Q: How does an antibody grip a site where acidic side chains, costly to pull out of water, lie beside hydrophobic ones? The target is an outer membrane lipoprotein-sorting protein from Bacteroidota.

Its sequence: MKFLNISSLYGITFLFFSTICSGQSTDLKLKKLTERTKKSMQLDYILEKEESCDLNNDQKKDVILVYKPKNIDKELESLDTPVILLLSQNNDYIKLSNSNILYSYIPDNSVLENNLVTKNEYFTLEQTEGNGSNKRKTYITFKFEKGSKQLLLSKYGIETSFPGKNKIVTKTQLFSIKDFGKIKFEDFNTETISSLVK

The starting Fv: VH: EVQLVESGAEVKKPGSSVKVSCKASGGTFSNGIISWVRQAPGQGLEWMGRIVPLFGGTRYAQKFQGRVTITADESTSTAYMELSSLRSEDTAVYYCARSETLRHSSGMEYWGQGTTVTVSS VL: QSALTQPASVSGSLGQSVTISCTGTSSDFGSRYYVSWYQQHPGKAPNLMIYDTNRASGVSNRFSGSKSGNTASLTISGLQAEDEADYYCSSLDEKNQRVFGGGTKLTVL

Modelled complex:
Amino acid sequence: MKFLNISSLYGITFLFFSTICSGQSTDLKLKKLTERTKKSMQLDYILEKEESCDLNNDQKKDVILVYKPKNIDKELESLDTPVILLLSQNNDYIKLSNSNILYSYIPDNSVLENNLVTKNEYFTLEQTEGNGSNKRKTYITFKFEKGSKQLLLSKYGIETSFPGKNKIVTKTQLFSIKDFGKIKFEDFNTETISSLVK
Amino acid sequence: EVQLVESGAEVKKPGSSVKVSCKASGGTFSNGIISWVRQAPGQGLEWMGRIVPLFGGTRYAQKFQGRVTITADESTSTAYMELSSLRSEDTAVYYCARSETLRHSSGMEYWGQGTTVTVSS
Amino acid sequence: QSALTQPASVSGSLGQSVTISCTGTSSDFGSRYYVSWYQQHPGKAPNLMIYDTNRASGVSNRFSGSKSGNTASLTISGLQAEDEADYYCSSLDEKNQRVFGGGTKLTVL
């Protein structure tokens, strides 16, 4: 079976599978840290997505947690969408977080869905925004870099869909390190990246 | 009862950095919002940024982007604000302030006593 | 400039009422954003008086907050000498960044 010519964003991988990870074991330290993290977050946040994968190729699972705020009404300043990473490093675990990656769920905004896809040392955060027939999907891919031991932005993609004459028209923009430079996971900011890739 | 105690006054030269601390007591540190607000002599209040200690989520006012770094240490219940590349216009009183819950972000209920930073040659 | 506009000063006599206005630039200011009010005496940290339309803990019922359209208001009834202070409103701007109004000096005559 031949596939249609898929968008150049990452055509062969993101349309036909959700997550591909090796079957690494979960150690007790990660399990306890994950449960402690979830317990501390649950007062004000809902766990929207969770994936486990060996991101740094050390044969130990790492954990990615995507949260949304419990209350999305008029309490605007606290409406972060934190992404938390529990990463194995040097026989221990570190916690990285960033709440400036995904646009917040707030009243009257158009955020429809957040997704998390993992593949080996990569993970992609996907956010769909829209109203009726007009949709925008943002793809934000991070990769662990073995040399520096940092999670870096690998790809940034925007897919815009709108009605055409007889079909949905889709436009795709893809950006790489040559466009935005070296950006660490903890330094990514969706407001800043939008200016850089214009 | 929440209390915020800031570090002492500082005199700095232009081009240097200052790091002000804000120690919280009497409440749960991690699930609040710690904001930094400054006030130059004879001027109004100016929001600089904030941190959510629970996950280290920061936001900075655009005016200070690139010069300000806000951090928190849960183990000591202390937040920090570091302002770099100081100029005379940065002479001000620097306040930390805390909101009790994330959902009540419109109200900074608790304030530190303020830290005077003087930038002069 | 601040996105929130306050009068530079207001005055009132002992026992009277005054109202301090805070006007936003966004058409959805009053419906989307909470407005808070702070009192500041000389040499002191600000003190939260009102968050949205609710009094902060321990604040006299002489203080009340309201909002309508693009304007929030702080009303102080039964003015007392200790009400003489600077008053600031605060809210979010269109970029969801916290801002303060320019402040209003209240003089009690």

A: It has to match both charge and shape. All structures and binding changes here are predictions, not measurements. Numbering is sequential along each chain; binder residues are marked VH or VL, and all others are the target's.

Q: Do prolines in place of VH Asn31 and VH Ile33 reduce affinity?

A: Yes, predicted affinity drops sharply. The original residues only graze target Asp44 and Ser78, yet the variant cannot be placed reliably. Proline restricts the backbone, so the pair may distort CDR-H1.

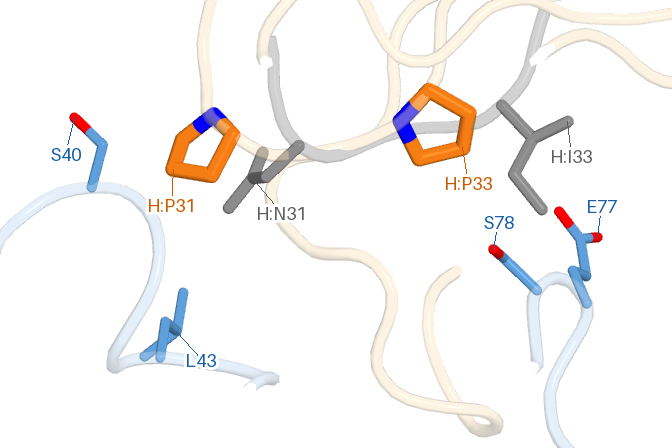
Prolines in place of VH Asn31 and VH Ile33, with old side chains gray, new ones orange, and target Ser40, Leu43, Glu77 and Ser78 blue. Each close-up shows one of several predicted models, with close polar atoms joined by dashes; only those that persist from model to model count as bonds in the text.

Q: Would tyrosine in place of VH Arg103, with leucine in place of VL Ser31, change binding?

A: Yes, modelled binding is weaker. The arginine brushes Asp44, Asn71 and Glu75; the tyrosine hydrogen-bonds to Asn71 and rests against Leu76, but VL Tyr33 and VL Leu92 lose Leu76. Neither residue at VL 31 makes steady contact.

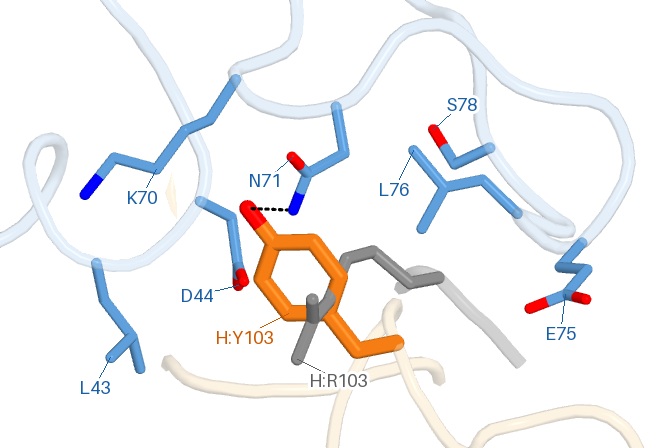
Tyrosine in place of VH Arg103, with target Asp44, Asn71, Glu75 and Leu76.

Q: If we put asparagine in place of VH Gly57 and glutamate in place of VL Arg32, do we lose affinity?

A: Yes, predicted affinity falls steeply. The glycine skims Ser99 and the arginine skims Lys74, Leu76, Ile106 and Pro107, whereas the variant finds no dependable arrangement. Lost backbone freedom or added negative charge near an acidic surface could be responsible.

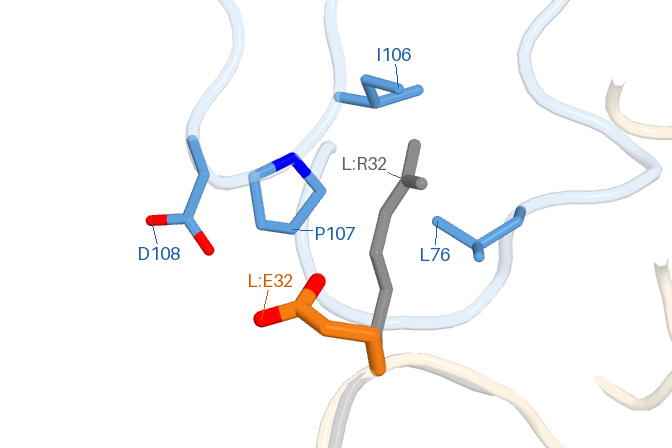
Glutamate in place of VL Arg32, laid onto the earlier pose, with target Leu76, Ile106, Pro107 and Asp108.

Q: Can you tell me whether histidine in place of VH Asn31, with arginine in place of VL Tyr34, damages the interface?

A: No, it is predicted to benefit binding, and this variant becomes the baseline. Where asparagine hardly reaches Asp44, histidine hydrogen-bonds to the Ser40 backbone and lies against Leu43. The tyrosine leans on Lys74 and Glu75, while arginine forms salt bridges with Asp73 and Glu75, suiting this acidic loop. Either replacement may contribute.

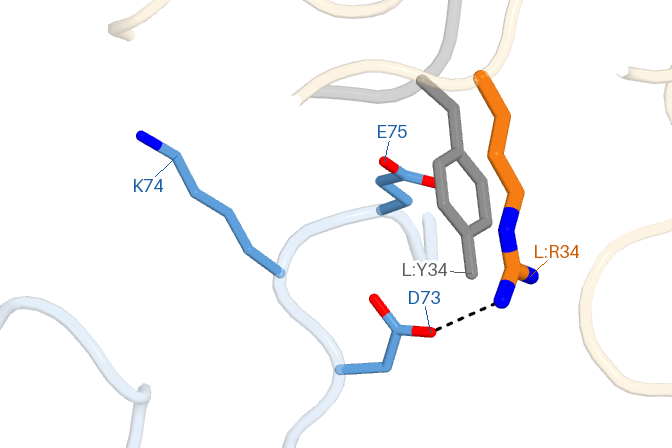
Arginine in place of VL Tyr34, with target Asp73, Lys74 and Glu75.

Q: Does threonine in place of VH Ser99, with lysine in place of VL Glu94, make a weaker binder?

A: Not weaker; stronger, in the prediction, so both join the baseline. Threonine, like serine, just brushes Glu77. The glutamate has no steady partner, and lysine only grazes Asp108. These contacts explain little, though the charge reversal may suit the acidic surroundings.

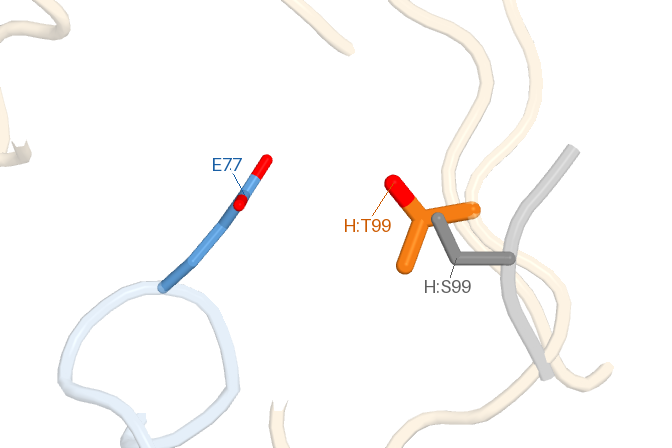
Threonine in place of VH Ser99, with target Glu77.

Q: Would glutamine in place of VH Arg59, with arginine in place of VH Ser105, hurt the grip?

A: Yes, it would greatly weaken predicted binding. Glutamine gives up a salt bridge to Asp80 and a hydrogen bond to Asn100. The new arginine turns a faint Glu75 contact into packing and pairs with Asp73, apparently without compensating.

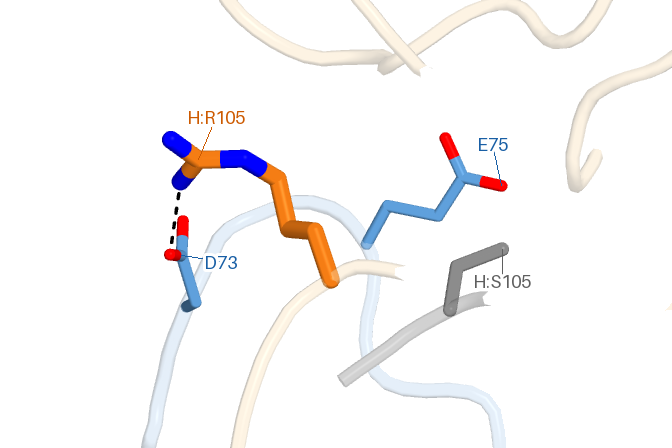
Arginine in place of VH Ser105, with target Asp73 and Glu75.

Q: Does isoleucine in place of VH Leu102, with tyrosine in place of VL Arg32, reduce affinity?

A: Yes, it reduces computed affinity. Isoleucine keeps the Asp44 contact and adds Tyr45, while tyrosine trades the arginine's scattered light touches for packing against Pro107. The contacts offer no clear reason for the decline.

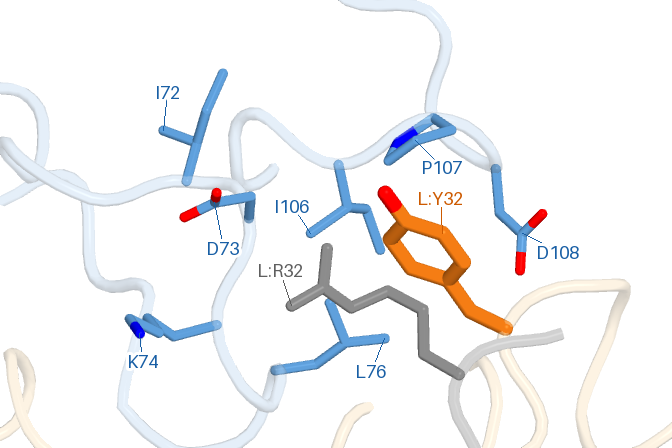
Tyrosine in place of VL Arg32, with target Lys74, Leu76, Ile106 and Pro107.

Q: Would isoleucine in place of VH Val52, with serine in place of VH His104, bind any differently?

A: Yes, more strongly, as modelled, and both enter the baseline. Valine scarcely reaches Asp80, whereas the larger isoleucine settles against Ser78. The serine swaps a glancing Glu75 contact for one with Leu76. VH Arg50 and VH Ser105 gain hydrogen bonds to the backbone of Glu77 and Glu75 respectively, suggesting that this target loop seats better.

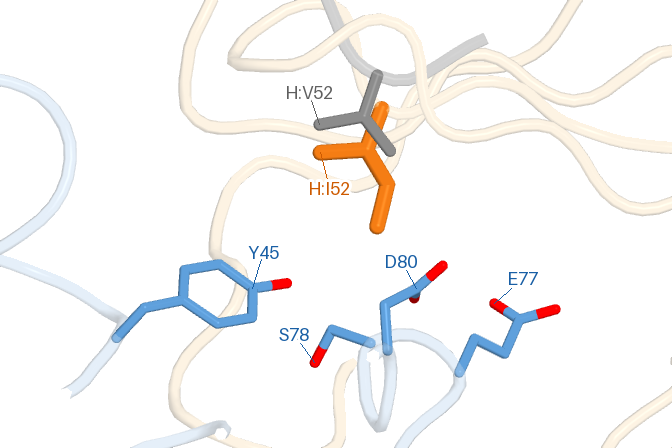
Isoleucine in place of VH Val52, with target Tyr45, Glu77, Ser78 and Asp80.

Q: With arginine in place of VH His31 and lysine in place of VL Arg32, do we lose affinity?

A: Yes, predicted affinity falls. The new arginine keeps Leu43 and pairs with Asp44, but loses the hydrogen bond to Ser40, and VH Arg103 loses its own Asp44 bridge. Lysine drops a hydrogen bond to the Lys74 backbone. The salt bridge seems merely to change hands.

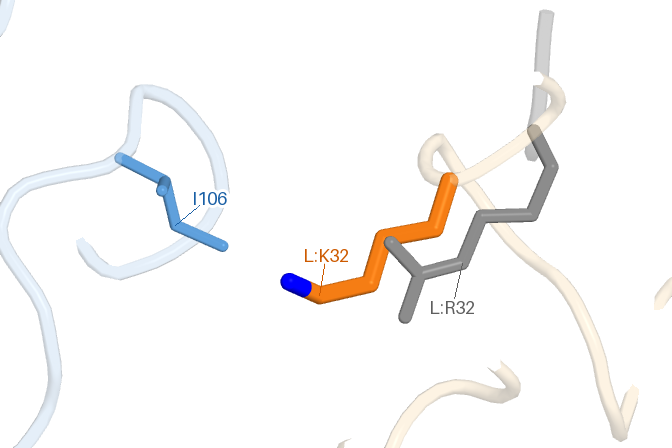
Lysine in place of VL Arg32, with the old binder laid onto the new pose, beside target Ile106.

Q: Do lysine in place of VL Ser31 and asparagine in place of VL Arg32 damage the interface?

A: No, binding is expected to hold about level, and the baseline stays unchanged. Hydrogen bonds to Lys74 give way to light touches on Lys74 and Glu75, so those bonds appear dispensable.

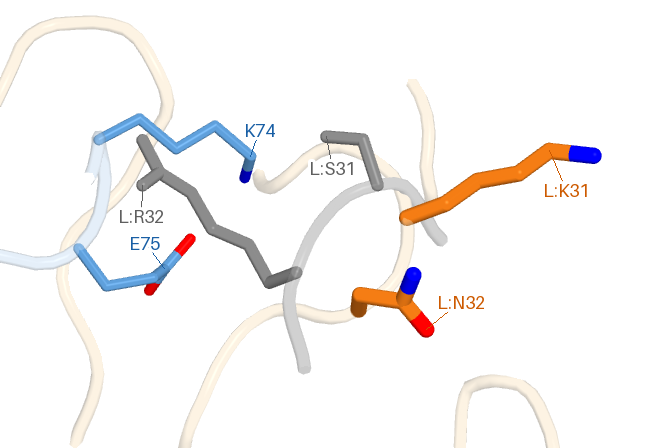
Lysine in place of VL Ser31 and asparagine in place of VL Arg32, with target Lys74 and Glu75.

Q: I wonder whether alanine in place of VH Phe55, with glutamine in place of VH Arg59, makes a weaker binder.

A: Yes, a far weaker one, by prediction. The phenyl ring nestles among Met41, Tyr45, Asp80, Pro82 and Ser99; of these, alanine keeps only Met41 and Pro82. Glutamine again forfeits the Asp80 salt bridge. Both losses plausibly matter.

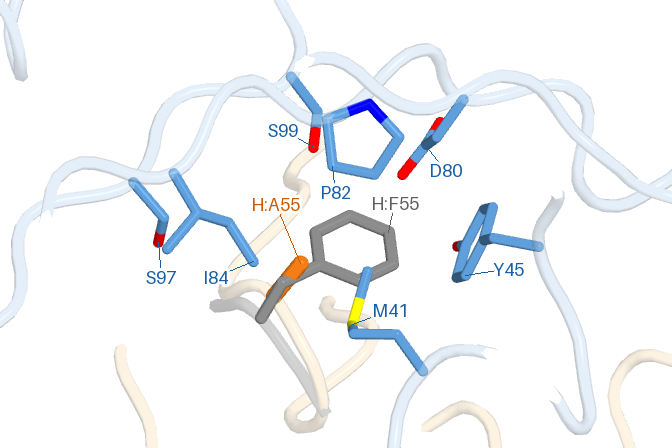
Alanine in place of VH Phe55, with target Met41, Tyr45, Asp80, Pro82 and Ser99.

Q: Would aspartate in place of VH Leu54, with tyrosine in place of VH Ser105, hurt the grip?

A: Yes, it would weaken modelled binding. Leucine covers Ser40, Met41 and Tyr45. Aspartate hydrogen-bonds to Ser40 but abandons the others and sits near Asp44, which probably repels it. The tyrosine, like the serine, bonds to the Glu75 backbone, and adds packing against Glu75 and Glu77.

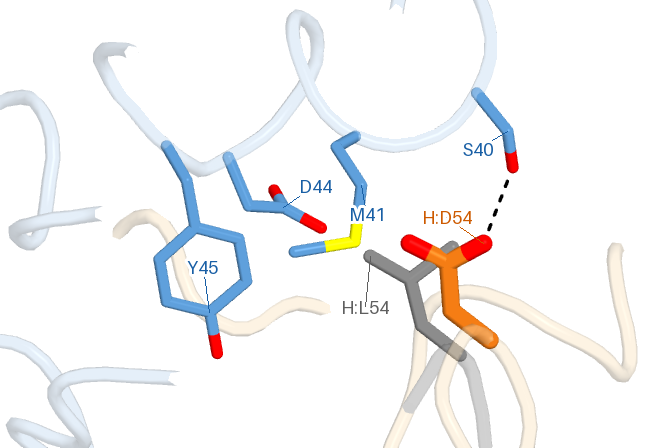
Aspartate in place of VH Leu54, with target Ser40, Met41, Asp44 and Tyr45.

Q: Do glycine in place of VH His31 and alanine in place of VH Leu54 reduce affinity?

A: Yes, the predicted reduction is large. Glycine loses the hydrogen bond to Ser40 and only skims Leu43, while alanine retains Ser40 and Met41 but loses Tyr45. Neighbouring CDR-H1 residues gain contacts, but seemingly cannot replace the missing side chains.

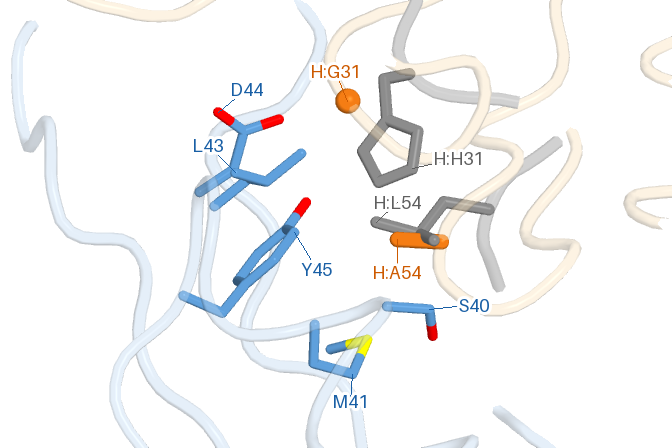
Glycine in place of VH His31 and alanine in place of VH Leu54, with target Ser40, Met41, Leu43 and Tyr45.

Q: Would tyrosine in place of VH Arg103, with tryptophan in place of VL Asn96, bind any differently?

A: Yes, more weakly, as computed. Tyrosine loses the arginine's Leu43 packing and Asp44 salt bridge. Tryptophan lies against Leu76 and Ile106 but lacks the asparagine's hydrogen bond to the Leu76 backbone. The binder also shifts, perhaps to accommodate the rings.

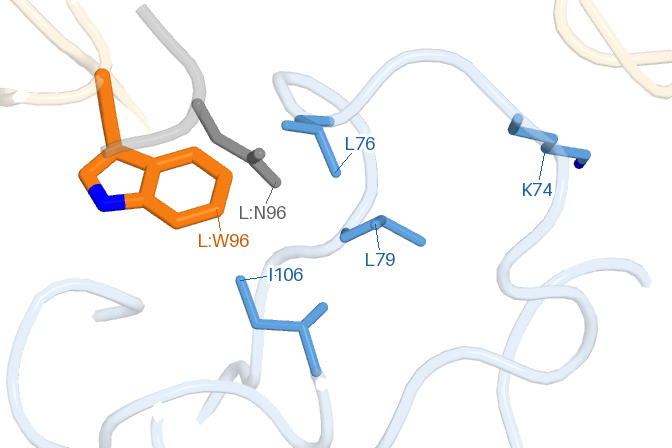
Tryptophan in place of VL Asn96, with target Lys74, Leu76, Leu79 and Ile106.

Q: If we put valine in place of VH Ile52 and phenylalanine in place of VL Tyr33, do we lose affinity?

A: Yes, predicted affinity falls. Valine loses the Ser78 packing, consistent with the extra carbon being useful. However, phenylalanine also loses the hydrogen bond from the tyrosine's backbone to Glu75, so the effects cannot be separated.

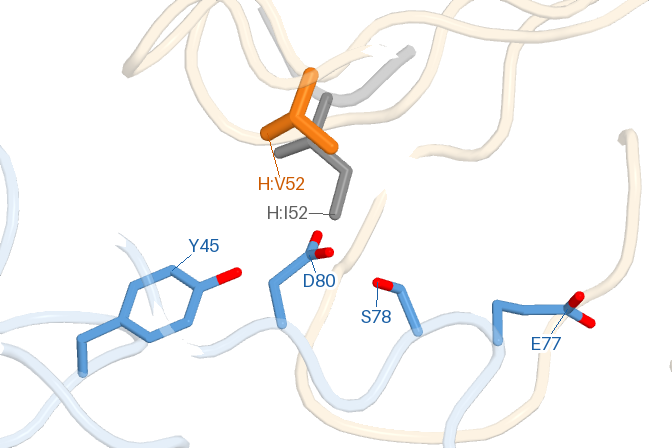
Valine in place of VH Ile52, with target Tyr45, Glu77, Ser78 and Asp80.

Q: Which design comes out best overall?

A: The one carrying VH His31, VH Ile52, VH Thr99, VH Ser104, VL Arg34 and VL Lys94. It is predicted to bind far better than the start, with a confidently modelled interface.

Its sequence: VH: EVQLVESGAEVKKPGSSVKVSCKASGGTFSHGIISWVRQAPGQGLEWMGRIIPLFGGTRYAQKFQGRVTITADESTSTAYMELSSLRSEDTAVYYCARTETLRSSSGMEYWGQGTTVTVSS VL: QSALTQPASVSGSLGQSVTISCTGTSSDFGSRYRVSWYQQHPGKAPNLMIYDTNRASGVSNRFSGSKSGNTASLTISGLQAEDEADYYCSSLDKKNQRVFGGGTKLTVL

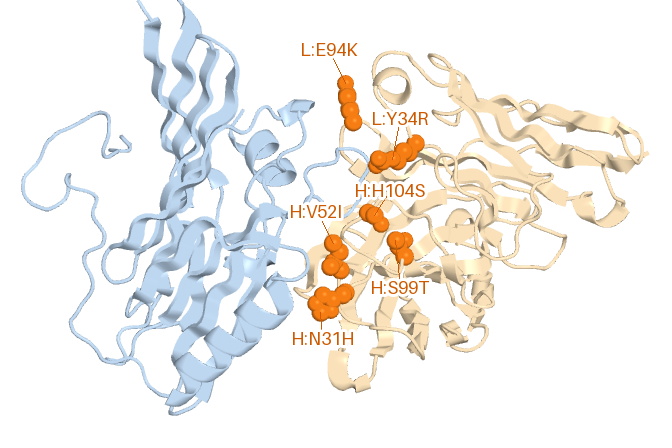
The final complex, with the target pale blue, the binder pale orange and side chains that differ from the start as orange spheres.

Q: What does this target want from a binder?

A: The predictions favor arginines facing its acids: VH 50 and VH 59 at Asp80, VH 103 at Asp44, VL 34 at Asp73 and VL 98 at Glu77. They also favor hydrophobic bulk, with VH Leu54 and VH Phe55 over Met41 and Tyr45, and VH Ile52 and VH Leu102 against Ser78. VH His31 and VL Asn96 add hydrogen bonds to the target's backbone.

Because the replacements come in pairs, individual roles remain inferences. Still, the predictions favor avoiding prolines in CDR-H1, small or acidic residues at the hydrophobic patch, and trading an established salt bridge for a new contact elsewhere.